Mutations in a minibinder against Leeuwenhoekiella serine hydroxymethyltransferase

The target is serine hydroxymethyltransferase from Leeuwenhoekiella, possibly a single domain of it.

Target sequence: MQKKALIQELRLRLNAKLNQLQETKANLIESRDSDTKSSAGDKYETGVEMIQQELERTQGQIDQVERQKDFLNRISMTPNTIIGEGSLVITDKAKYLIGIPYGELKLETGNVYCISSASPIGELLTGAQKDDVISFREQKFTVTEIH

Starting binder sequence: SELEEEYLQAAYIFSLPELELVIFDLAFDVQFEKDPEKRAEYSEILLKLFQEALENFKDEDYIKLIELAEEYVKEPSKKKIKKVKKEFKKVRKR

Predicted structure:
């Protein structure tokens, strides 16, 4: 897959995820407001606690998606010779996109791991060049292309 | 399982702040899942995820974190998750 097409697909998936998270947040707020009107002892307190924790969790996910979208808008299409933020890295074992912690992007053309530059694998890859051999957890893989 | 594999890869591909979100999302499921088989699965994955984090970051301070996580899965509570969160933030800032 070409880097531009990969970034366009990620943008679509992040937008869809953000829309889903915003809808989830709105539904949780509505549920919270409904539960404050219906009192029910222990069940009421447990329900409100669960909703409040779920709201915090959902807001954290929204914040993360928004940071990922911002990074995606800043990614350079300029070819790289040294792996860094925004690099699409091809190895003999897997493909990595550095700088956006989306996770595994499953595509018909092959899977790409979108990872943080500060992750265990990201730190090993950052600063590497074509033909470098990377060792992780007693496994070795070779950088074959950088885009 | 596929679920376990998806969670465990997070220890390899995410930074500590991002991994924190994954961990505490899973801790929520451990606390509130009513199906004992699913709760046991989430608990097992949570403990494995903490152990993977220790191996990847090679920090002795994670030993305390794993002890707190083991106490948490035995009997989840607000008090215990606050302790886990506090200890995780110490590790994250290093």
């Amino acid at each position: 897959m070409q880097k531009k097409a990969l970034i366009q697909e990620l943008r679509l998936r992040l937008n869809a995820k953000l829309n889903q998270l915003q809808e989830t947040k709105a539904n949780l707020i509505e549920s919270r407001d409904s539960d404050t009107k219906s009192s029910a002892g222990d069940k009421y307190e447990t329900g409100v606690e669960m909703i409040q924790q779920e709201l915090e969790r959902t807001q954290g996910q929204i914040d993360q998606v928004e940071r990922q979208k911002d990074f995606l808008n800043r990614i350079s299409m300029t070819p790289n010779t040294i792996i860094g933020e925004g690099s699409l890295v091809i190895t003999d074992k897997a493909k990595y996109l550095i700088g956006i912690p989306y996770g595994e992007l499953k595509l018909e053309t092959g899977n790409v791991y979108c990872i943080s530059s500060a992750s265990p694998i990201g730190e090993l890859l950052t600063g590497a060049q074509k033909d470098d051999v990377i060792s992780f957890r007693e496994q070795k893989f070779t950088v074959t292309e950088i885009h | 399982s596929e679920l376990e594999e998806e969670y465990l890869q997070a220890a390899y591909i995410f930074s500590l702040p991002e991994l924190e979100l994954v961990i505490f999302d899973l801790a929520f499921d451990v606390q509130f899942e009513k199906d004992p088989e699913k709760r046991a699965e989430y608990s097992e994955i949570l403990l494995k995820l903490f152990q993977e984090a220790l191996e990847n970051f090679k920090d002795e301070d994670y030993i305390k974190l794993i002890e707190l996580a083991e106490e948490y899965v035995k009997e989840p509570s607000k008090k215990k998750i606050k302790k886990v969160k506090k200890e995780f933030k110490k590790v994250r800032k290093r």

All structures and effects described here are computed predictions, and none has been confirmed by experiment.

1. The first step mutates binder glutamine 9 to methionine and glutamine 31 to arginine. Gln9 rests against target Tyr113, while Gln31 only grazes target Glu49 and Gln53. Set against the starting design, the variant is predicted to be a stronger binder. Met9 keeps the Tyr113 contact and Arg31 forms a salt bridge with Glu49. Either nonpolar packing or charge pairing could explain the gain. This variant becomes the parent, the design on which further mutations are made.

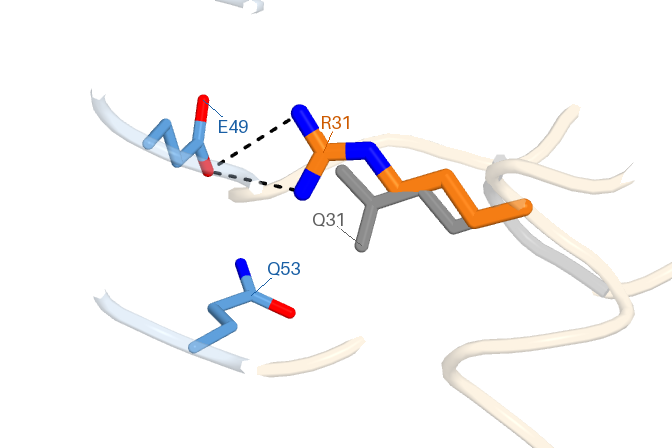
Glutamine 31 to arginine near target Glu49 and Gln53, with the old side chain gray, the new one orange and target residues blue. Dashes in these pictures mark polar contacts in a single prediction; the text counts only contacts that most of the models share.

2. Binder tyrosine 12 and phenylalanine 32 both change to glutamate. Tyr12 lies against target Ile121 and Phe136, with backbone hydrogen bonds to Ser119 and Ile121; Phe32 touches target Met50. Predicted binding strength shrinks sharply. The glutamates keep those packing partners, but the Ser119 bond goes, as do the contacts of binder Phe28 and Arg31 with target Glu54 and Glu49. Carboxylates probably suit these nonpolar surfaces poorly.

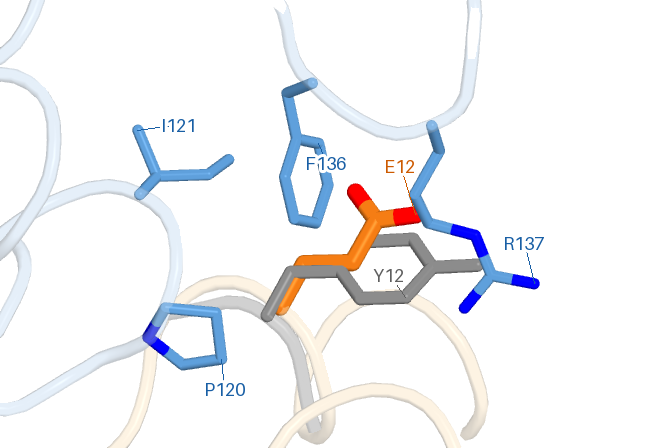
Tyrosine 12 to glutamate, with target Pro120, Ile121, Phe136 and Arg137.

3. This step changes binder phenylalanine 14 to tyrosine and glutamate 55 to glutamine. Phe14, in a loop, covers target Pro101, Tyr102 and Gly103, and Glu55 leans on target Arg137. With both mutations present, the binder's hold is expected to loosen. Tyr14 no longer reaches Tyr102, while Gln55 hydrogen-bonds to Arg137. The site may accommodate the added hydroxyl poorly, although the two effects are not separated.

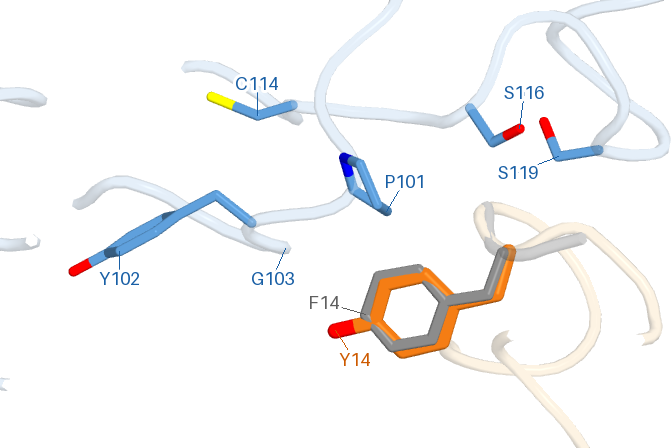
Phenylalanine 14 to tyrosine, with target Pro101, Tyr102 and Gly103.

4. The binder mutations are tyrosine 12 to glutamate, isoleucine 13 to leucine and leucine 21 to phenylalanine. Tyr12 contacts target Ile121 and Phe136, Ile13 contacts target Gly103 and Ile115, and Leu21 skims target Gly60 and Gln64. The predicted change in binding is a decrease. On the target, Glu12 pairs with Arg137, Leu13 adds Tyr113, and Phe21 lies across Gly60, Gln61 and Gln64. These gains may only partly repay the loss of the ring at position 12.

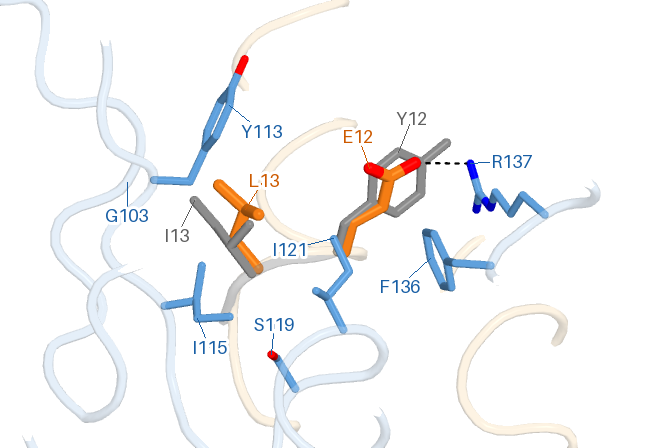
Isoleucine 13 to leucine and tyrosine 12 to glutamate, with target Tyr113, Ile115, Ile121 and Arg137.

5. Binder phenylalanine 14 changes to histidine and glutamate 52 to lysine. Phe14 spans target Pro101 to Gly103, and Glu52 forms a salt bridge with target Arg137. Relative to the parent, the variant is modelled as a weaker binder. His14 retains only Pro101, Lys52 has no lasting partner, and binder Met9 and Ile13 lose contacts with target Tyr113 and Ser119, respectively. A smaller, more polar ring may unsettle this region, though the charge reversal could contribute.

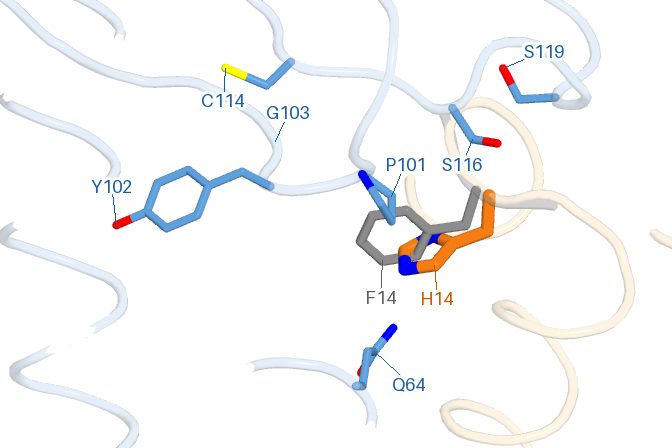
Phenylalanine 14 to histidine, with target Pro101, Tyr102, Gly103 and Ser119.

6. In the binder's third helix, glutamate 52 changes to arginine and asparagine 56 to phenylalanine. Both original residues bond to target Arg137, and Asn56 also touches target Pro120. Predicted binding strength persists at about the same level, and the parent is retained. Arg52 sits beside the like-charged Arg137, while Phe56 meets target Pro120 and Phe136. That packing, with a new salt bridge from binder Glu2 to target Lys106, may offset the repulsion.

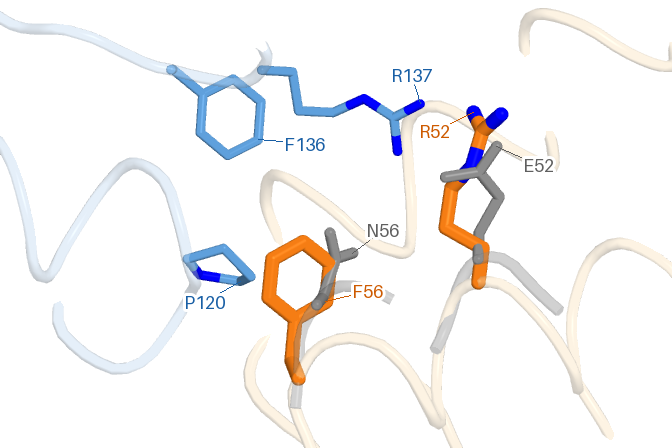
Asparagine 56 to phenylalanine and glutamate 52 to arginine, with target Pro120, Phe136 and Arg137.

7. This step mutates binder tyrosine 12 to glutamate and isoleucine 13 to asparagine. Together the original pair covers target Gly103, Ile115, Ile121 and Phe136 and makes backbone hydrogen bonds to Ser116, Ser119 and Ile121. With these mutations, the hold is predicted to loosen greatly. The variant cannot be placed reliably, so its contacts are unknown. Two polar replacements plausibly remove a hydrophobic anchor.

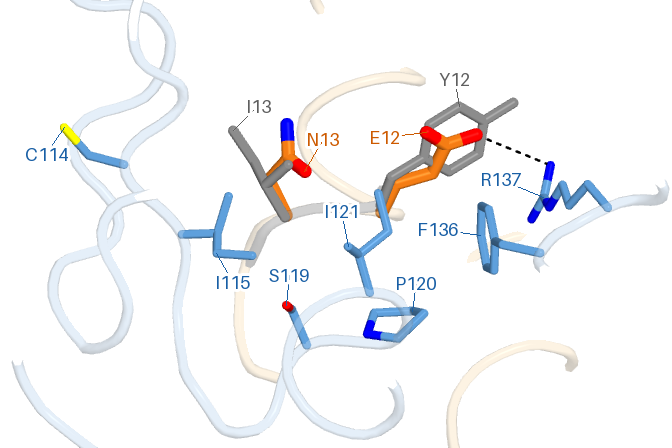
Isoleucine 13 to asparagine and tyrosine 12 to glutamate, with target Ile115, Ile121 and Phe136.

8. Binder aspartate 25 changes to glutamate and phenylalanine 28 to glutamine. Asp25 pairs with target Arg57, and Phe28 lies along a target helix at Met50, Gln53 and Glu54. The computed effect is a decrease in binding. Glu25 preserves the salt bridge, whereas Gln28 trades the packing for a hydrogen bond to Gln53. Loss of the aromatic ring seems the likelier cause.

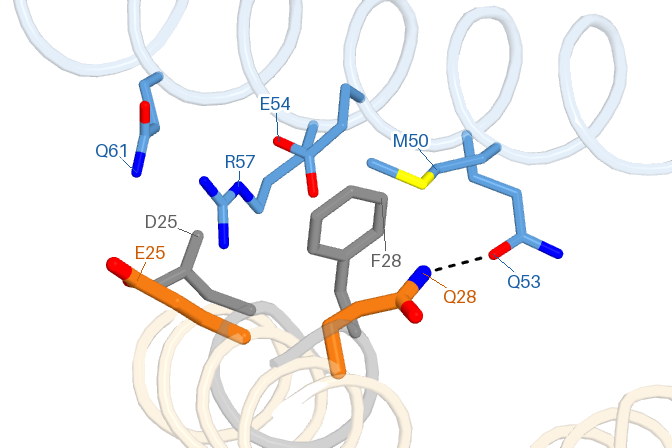
Phenylalanine 28 to glutamine and aspartate 25 to glutamate, with target Met50, Gln53, Glu54 and Arg57.

9. The binder mutations are isoleucine 13 to glutamine and lysine 78 to phenylalanine. Ile13 sits against target Gly103 and Ile115, and Lys78 against target Glu49. The variant is predicted to be a weaker binder than the parent. Gln13 keeps the backbone bonds but loses Gly103, and Phe78 spreads over target Glu49, Met50 and Gln53. Binder Met9 loses its packing and Arg31 its salt bridge. An amide beside Ile115 may be costly, though Phe78 could share responsibility.

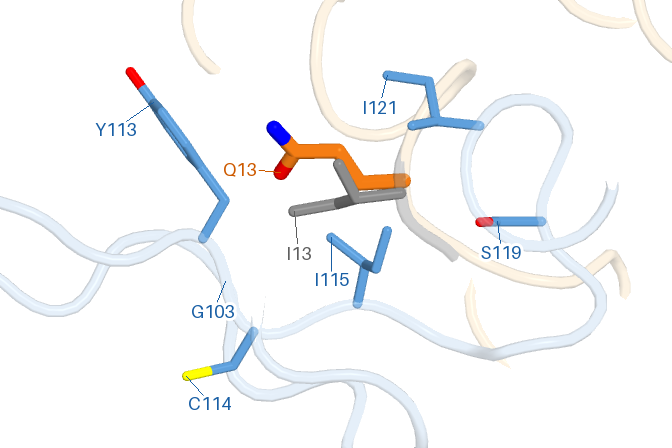
Isoleucine 13 to glutamine, with target Gly103, Tyr113 and Ile115.

10. Binder tyrosine 12 changes to glutamate, glutamate 18 to glutamine and lysine 78 to arginine. On the target, Tyr12 touches Ile121 and Phe136, Glu18 touches Pro101, and Lys78 touches Glu49. Modelled binding strength falls steeply. No dependable arrangement of the complex emerges. Every variant with Glu12 has fared worse, which points to that mutation, although it has not been tested alone.

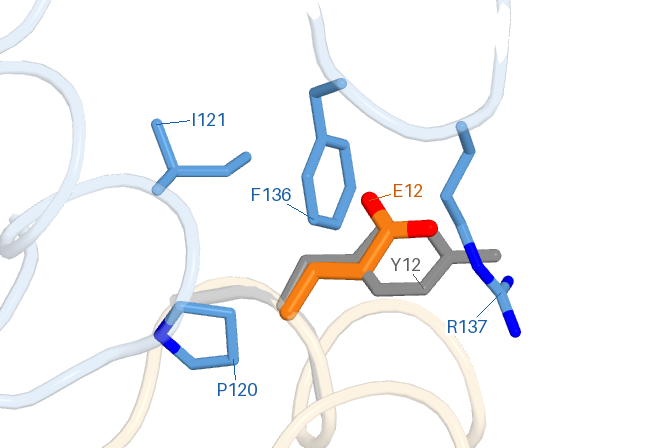
Tyrosine 12 to glutamate, beside target Pro120, Ile121, Phe136 and Arg137.

11. This step changes binder arginine 31 to alanine and glutamate 55 to glutamine. Arg31 pairs with target Glu49, and Glu55 rests on target Arg137. With both in place, the hold is expected to stay about the same, and the parent is kept. Ala31 contacts target Tyr44 and Gln55 hydrogen-bonds to Arg137, while binder Asn56 and Phe57 disengage. The Glu49 salt bridge thus appears dispensable, and the tolerance of Gln55 implicates Tyr14 in step 3.

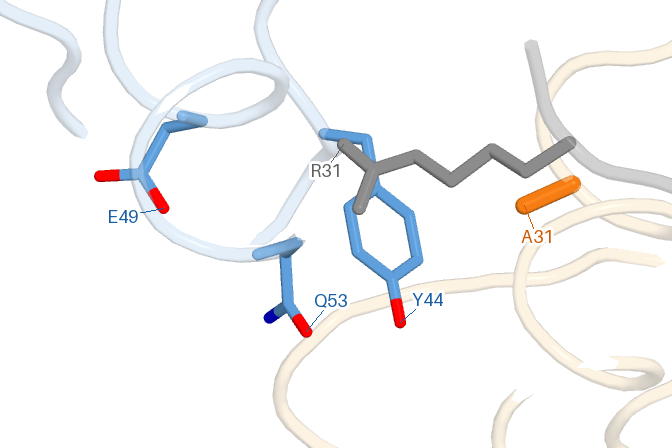
Arginine 31 to alanine, with target Tyr44, Glu49 and Gln53.

12. Binder alanine 11 changes to valine and phenylalanine 14 to tyrosine. Ala11 brushes target Pro120, and Phe14 covers target Pro101 to Gly103. The predicted change in binding is a decrease. Val11 remains peripheral, and Tyr14 keeps only Pro101. This second decline with tyrosine, alongside a different mutation, suggests that the site disfavors the hydroxyl.

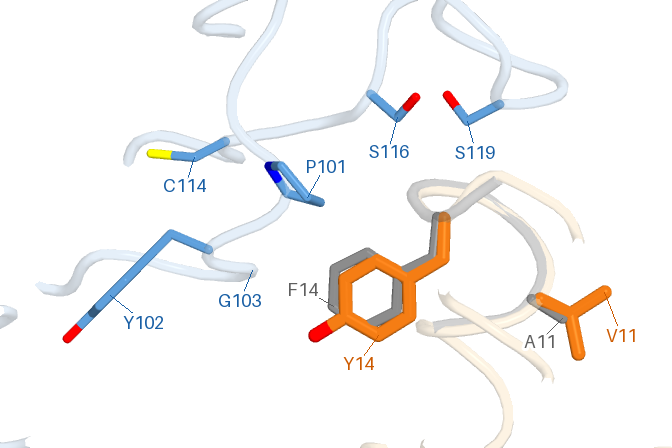
Phenylalanine 14 to tyrosine and alanine 11 to valine, with target Pro101, Tyr102 and Gly103.

13. The binder mutations are glutamate 2 to phenylalanine, leucine 21 to arginine and phenylalanine 57 to tyrosine. Glu2 grazes target Lys106, Leu21 skims target Gly60 and Gln64, and Phe57 contacts target Pro120. The variant is predicted to be roughly equivalent to the parent, which stays. Phe2 and Tyr57 find no stable partners, while Arg21 hydrogen-bonds to Gln64 but approaches the positive target Arg67. Small gains and losses may cancel.

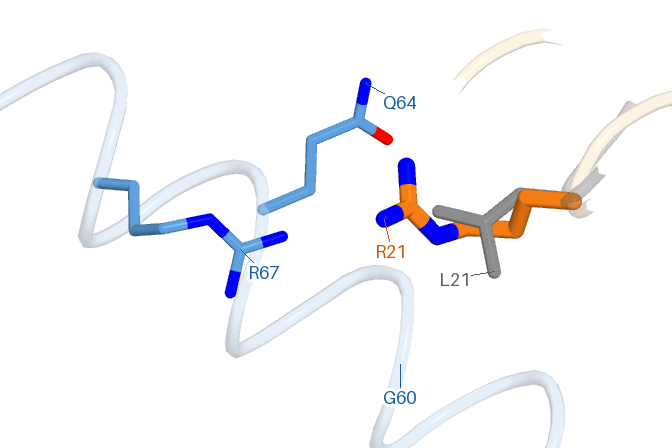
Leucine 21 to arginine, with target Gly60, Gln64 and Arg67.

14. Binder phenylalanine 28 changes to tyrosine and glutamate 55 to glutamine. Phe28 lies against target Met50, Gln53 and Glu54, and Glu55 against target Arg137. Computed binding strength is largely maintained, and the parent is unchanged. Both new residues touch the target only lightly, and binder Asn56 and Phe57 lose their contacts. The thinner interface does not explain the outcome, though comparison with step 8 suggests that keeping a ring at position 28 helps.

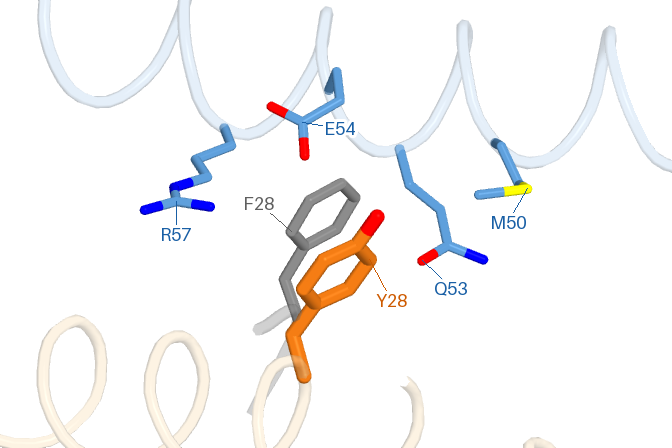
Phenylalanine 28 to tyrosine, with target Met50, Gln53, Glu54 and Arg57.

15. This step mutates binder glutamate 6 to tyrosine and phenylalanine 14 to leucine. Glu6 scarcely reaches target Lys106, whereas Phe14 rests on target Pro101, Tyr102 and Gly103. Given both mutations, the hold is predicted to loosen markedly. The binder's placement is too uncertain to assign contacts. Leucine is nonpolar but branched, so the site may need a flat ring as well as hydrophobicity; an effect of Tyr6 is not excluded.

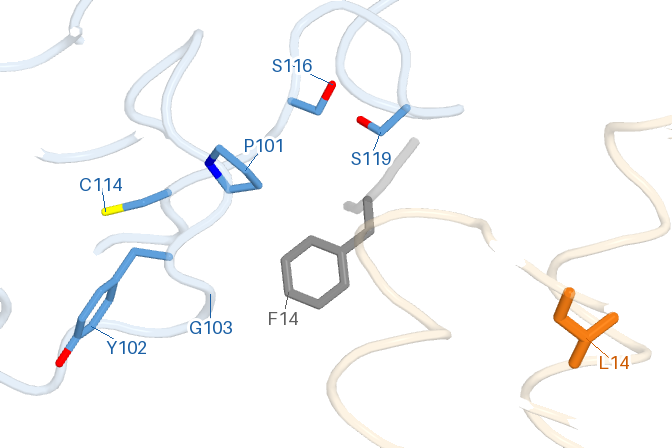
Phenylalanine 14 to leucine, overlaid on the parent's pose, with target Pro101, Tyr102 and Gly103.

16. Binder tyrosine 12 changes to tryptophan and isoleucine 13 to leucine. Tyr12 contacts target Ser119, Ile121 and Phe136, and Ile13 sits on target Gly103 and Ile115. Essentially no change in binding is predicted, and the parent remains. Trp12 loses the Ser119 bond but keeps the packing and adds target Arg137, while Leu13 adds target Tyr113. Aromatic and hydrophobic character seems to matter more here than exact identity.

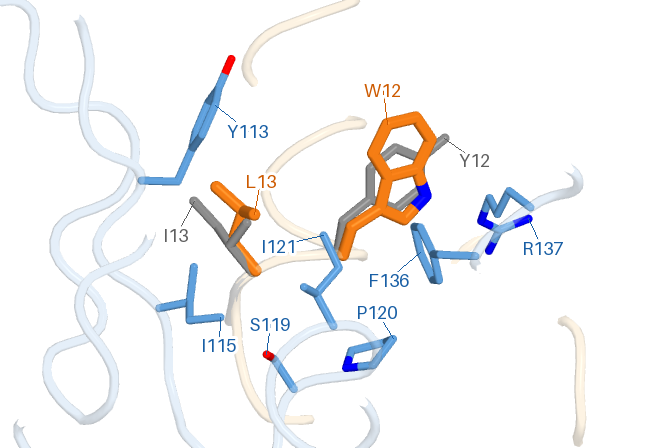
Isoleucine 13 to leucine and tyrosine 12 to tryptophan, with target Tyr113, Ile115, Ile121 and Phe136.

17. The binder mutations are serine 43 to alanine, glutamine 51 to lysine and lysine 85 to methionine. None of the original residues contacts the target consistently. Set against the parent, the variant is predicted to be a stronger binder, and it becomes the new parent. Of the three, only Met85 reaches the target, grazing Gln53. Elsewhere, binder Phe24 settles on target Glu56 and Arg57, and binder Asp25 hydrogen-bonds to target Gln61. The benefit may be indirect, through helix stability or seating, and cannot be assigned to one mutation.

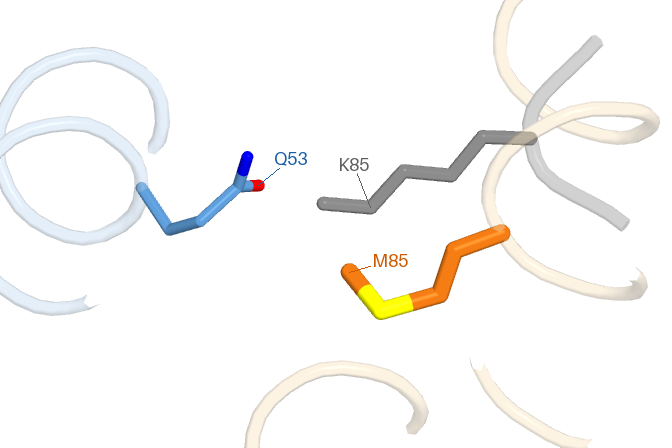
Lysine 85 to methionine near target Gln53, with the earlier binder overlaid on the variant's pose.

18. Binder isoleucine 13 changes to phenylalanine, aspartate 25 to glycine and methionine 85 to valine. On the target, Ile13 touches Gly103 and Ile115, Asp25 bonds to Arg57 and Gln61, and Met85 brushes Gln53. Predicted binding strength stays about level, and these mutations are not carried forward. Phe13 keeps the backbone bonds and meets target Tyr113, Ile115 and Ile121, while Gly25 gives up its polar bonds and Val85 makes no lasting contact. The new packing may compensate for the lost salt bridge.

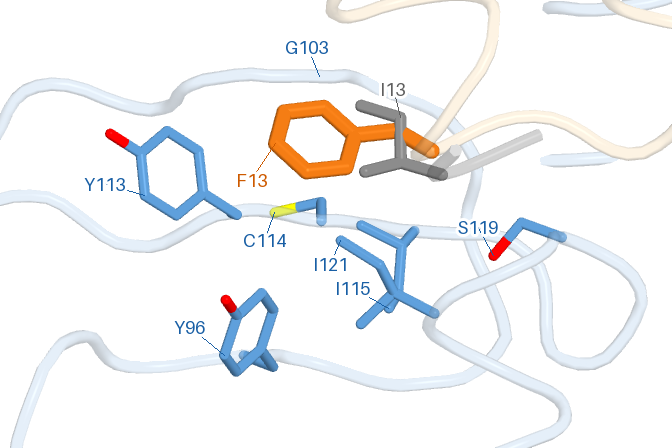
Isoleucine 13 to phenylalanine, with target Gly103, Tyr113, Ile115 and Ile121.

The best design overall comes from step 17 and is predicted to bind far more strongly than the starting design, with a confidently modelled interface. It carries glutamine 9 to methionine, glutamine 31 to arginine, serine 43 to alanine, glutamine 51 to lysine and lysine 85 to methionine.

Final binder sequence: SELEEEYLMAAYIFSLPELELVIFDLAFDVRFEKDPEKRAEYAEILLKLFKEALENFKDEDYIKLIELAEEYVKEPSKKKIKKVMKEFKKVRKR

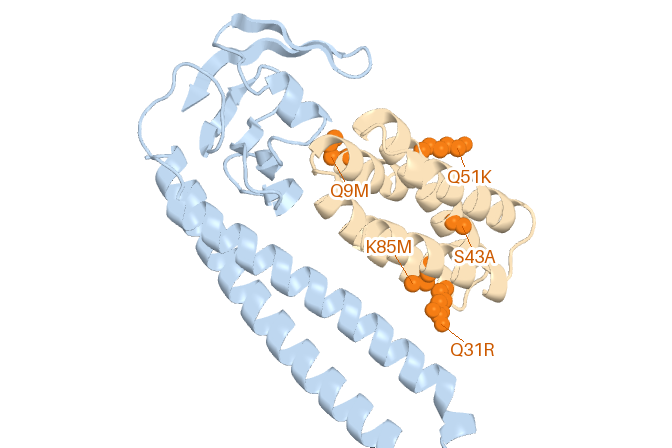
The final complex, with the target pale blue, the binder pale orange and side chains that differ from the start as orange spheres.

The predictions favor a hydrophobic anchor at binder positions 12 to 14, supported by backbone hydrogen bonds to target Ser116, Ser119 and Ile121. Position 12 suits tyrosine or tryptophan against target Ile121 and Phe136. Position 13 accepts isoleucine, leucine or phenylalanine against target Ile115. Position 14, over target Pro101 to Gly103, appears the most selective, since every variant lacking its phenylalanine fares worse.

Along the target helix, the predictions favor an aromatic residue at binder position 28, and the best design also places Phe24 and Phe32 there. Its Met9 covers target Tyr113, and its Asp25, Arg31 and Glu52 pair with target Arg57, Glu49 and Arg137, respectively, although each salt bridge can be lost without a predicted penalty when other mutations accompany the loss. Because all mutations were made in combination, these preferences are inferences. They argue against glutamate at binder position 12, amide side chains at 13 or 28, and tyrosine, histidine or leucine at 14.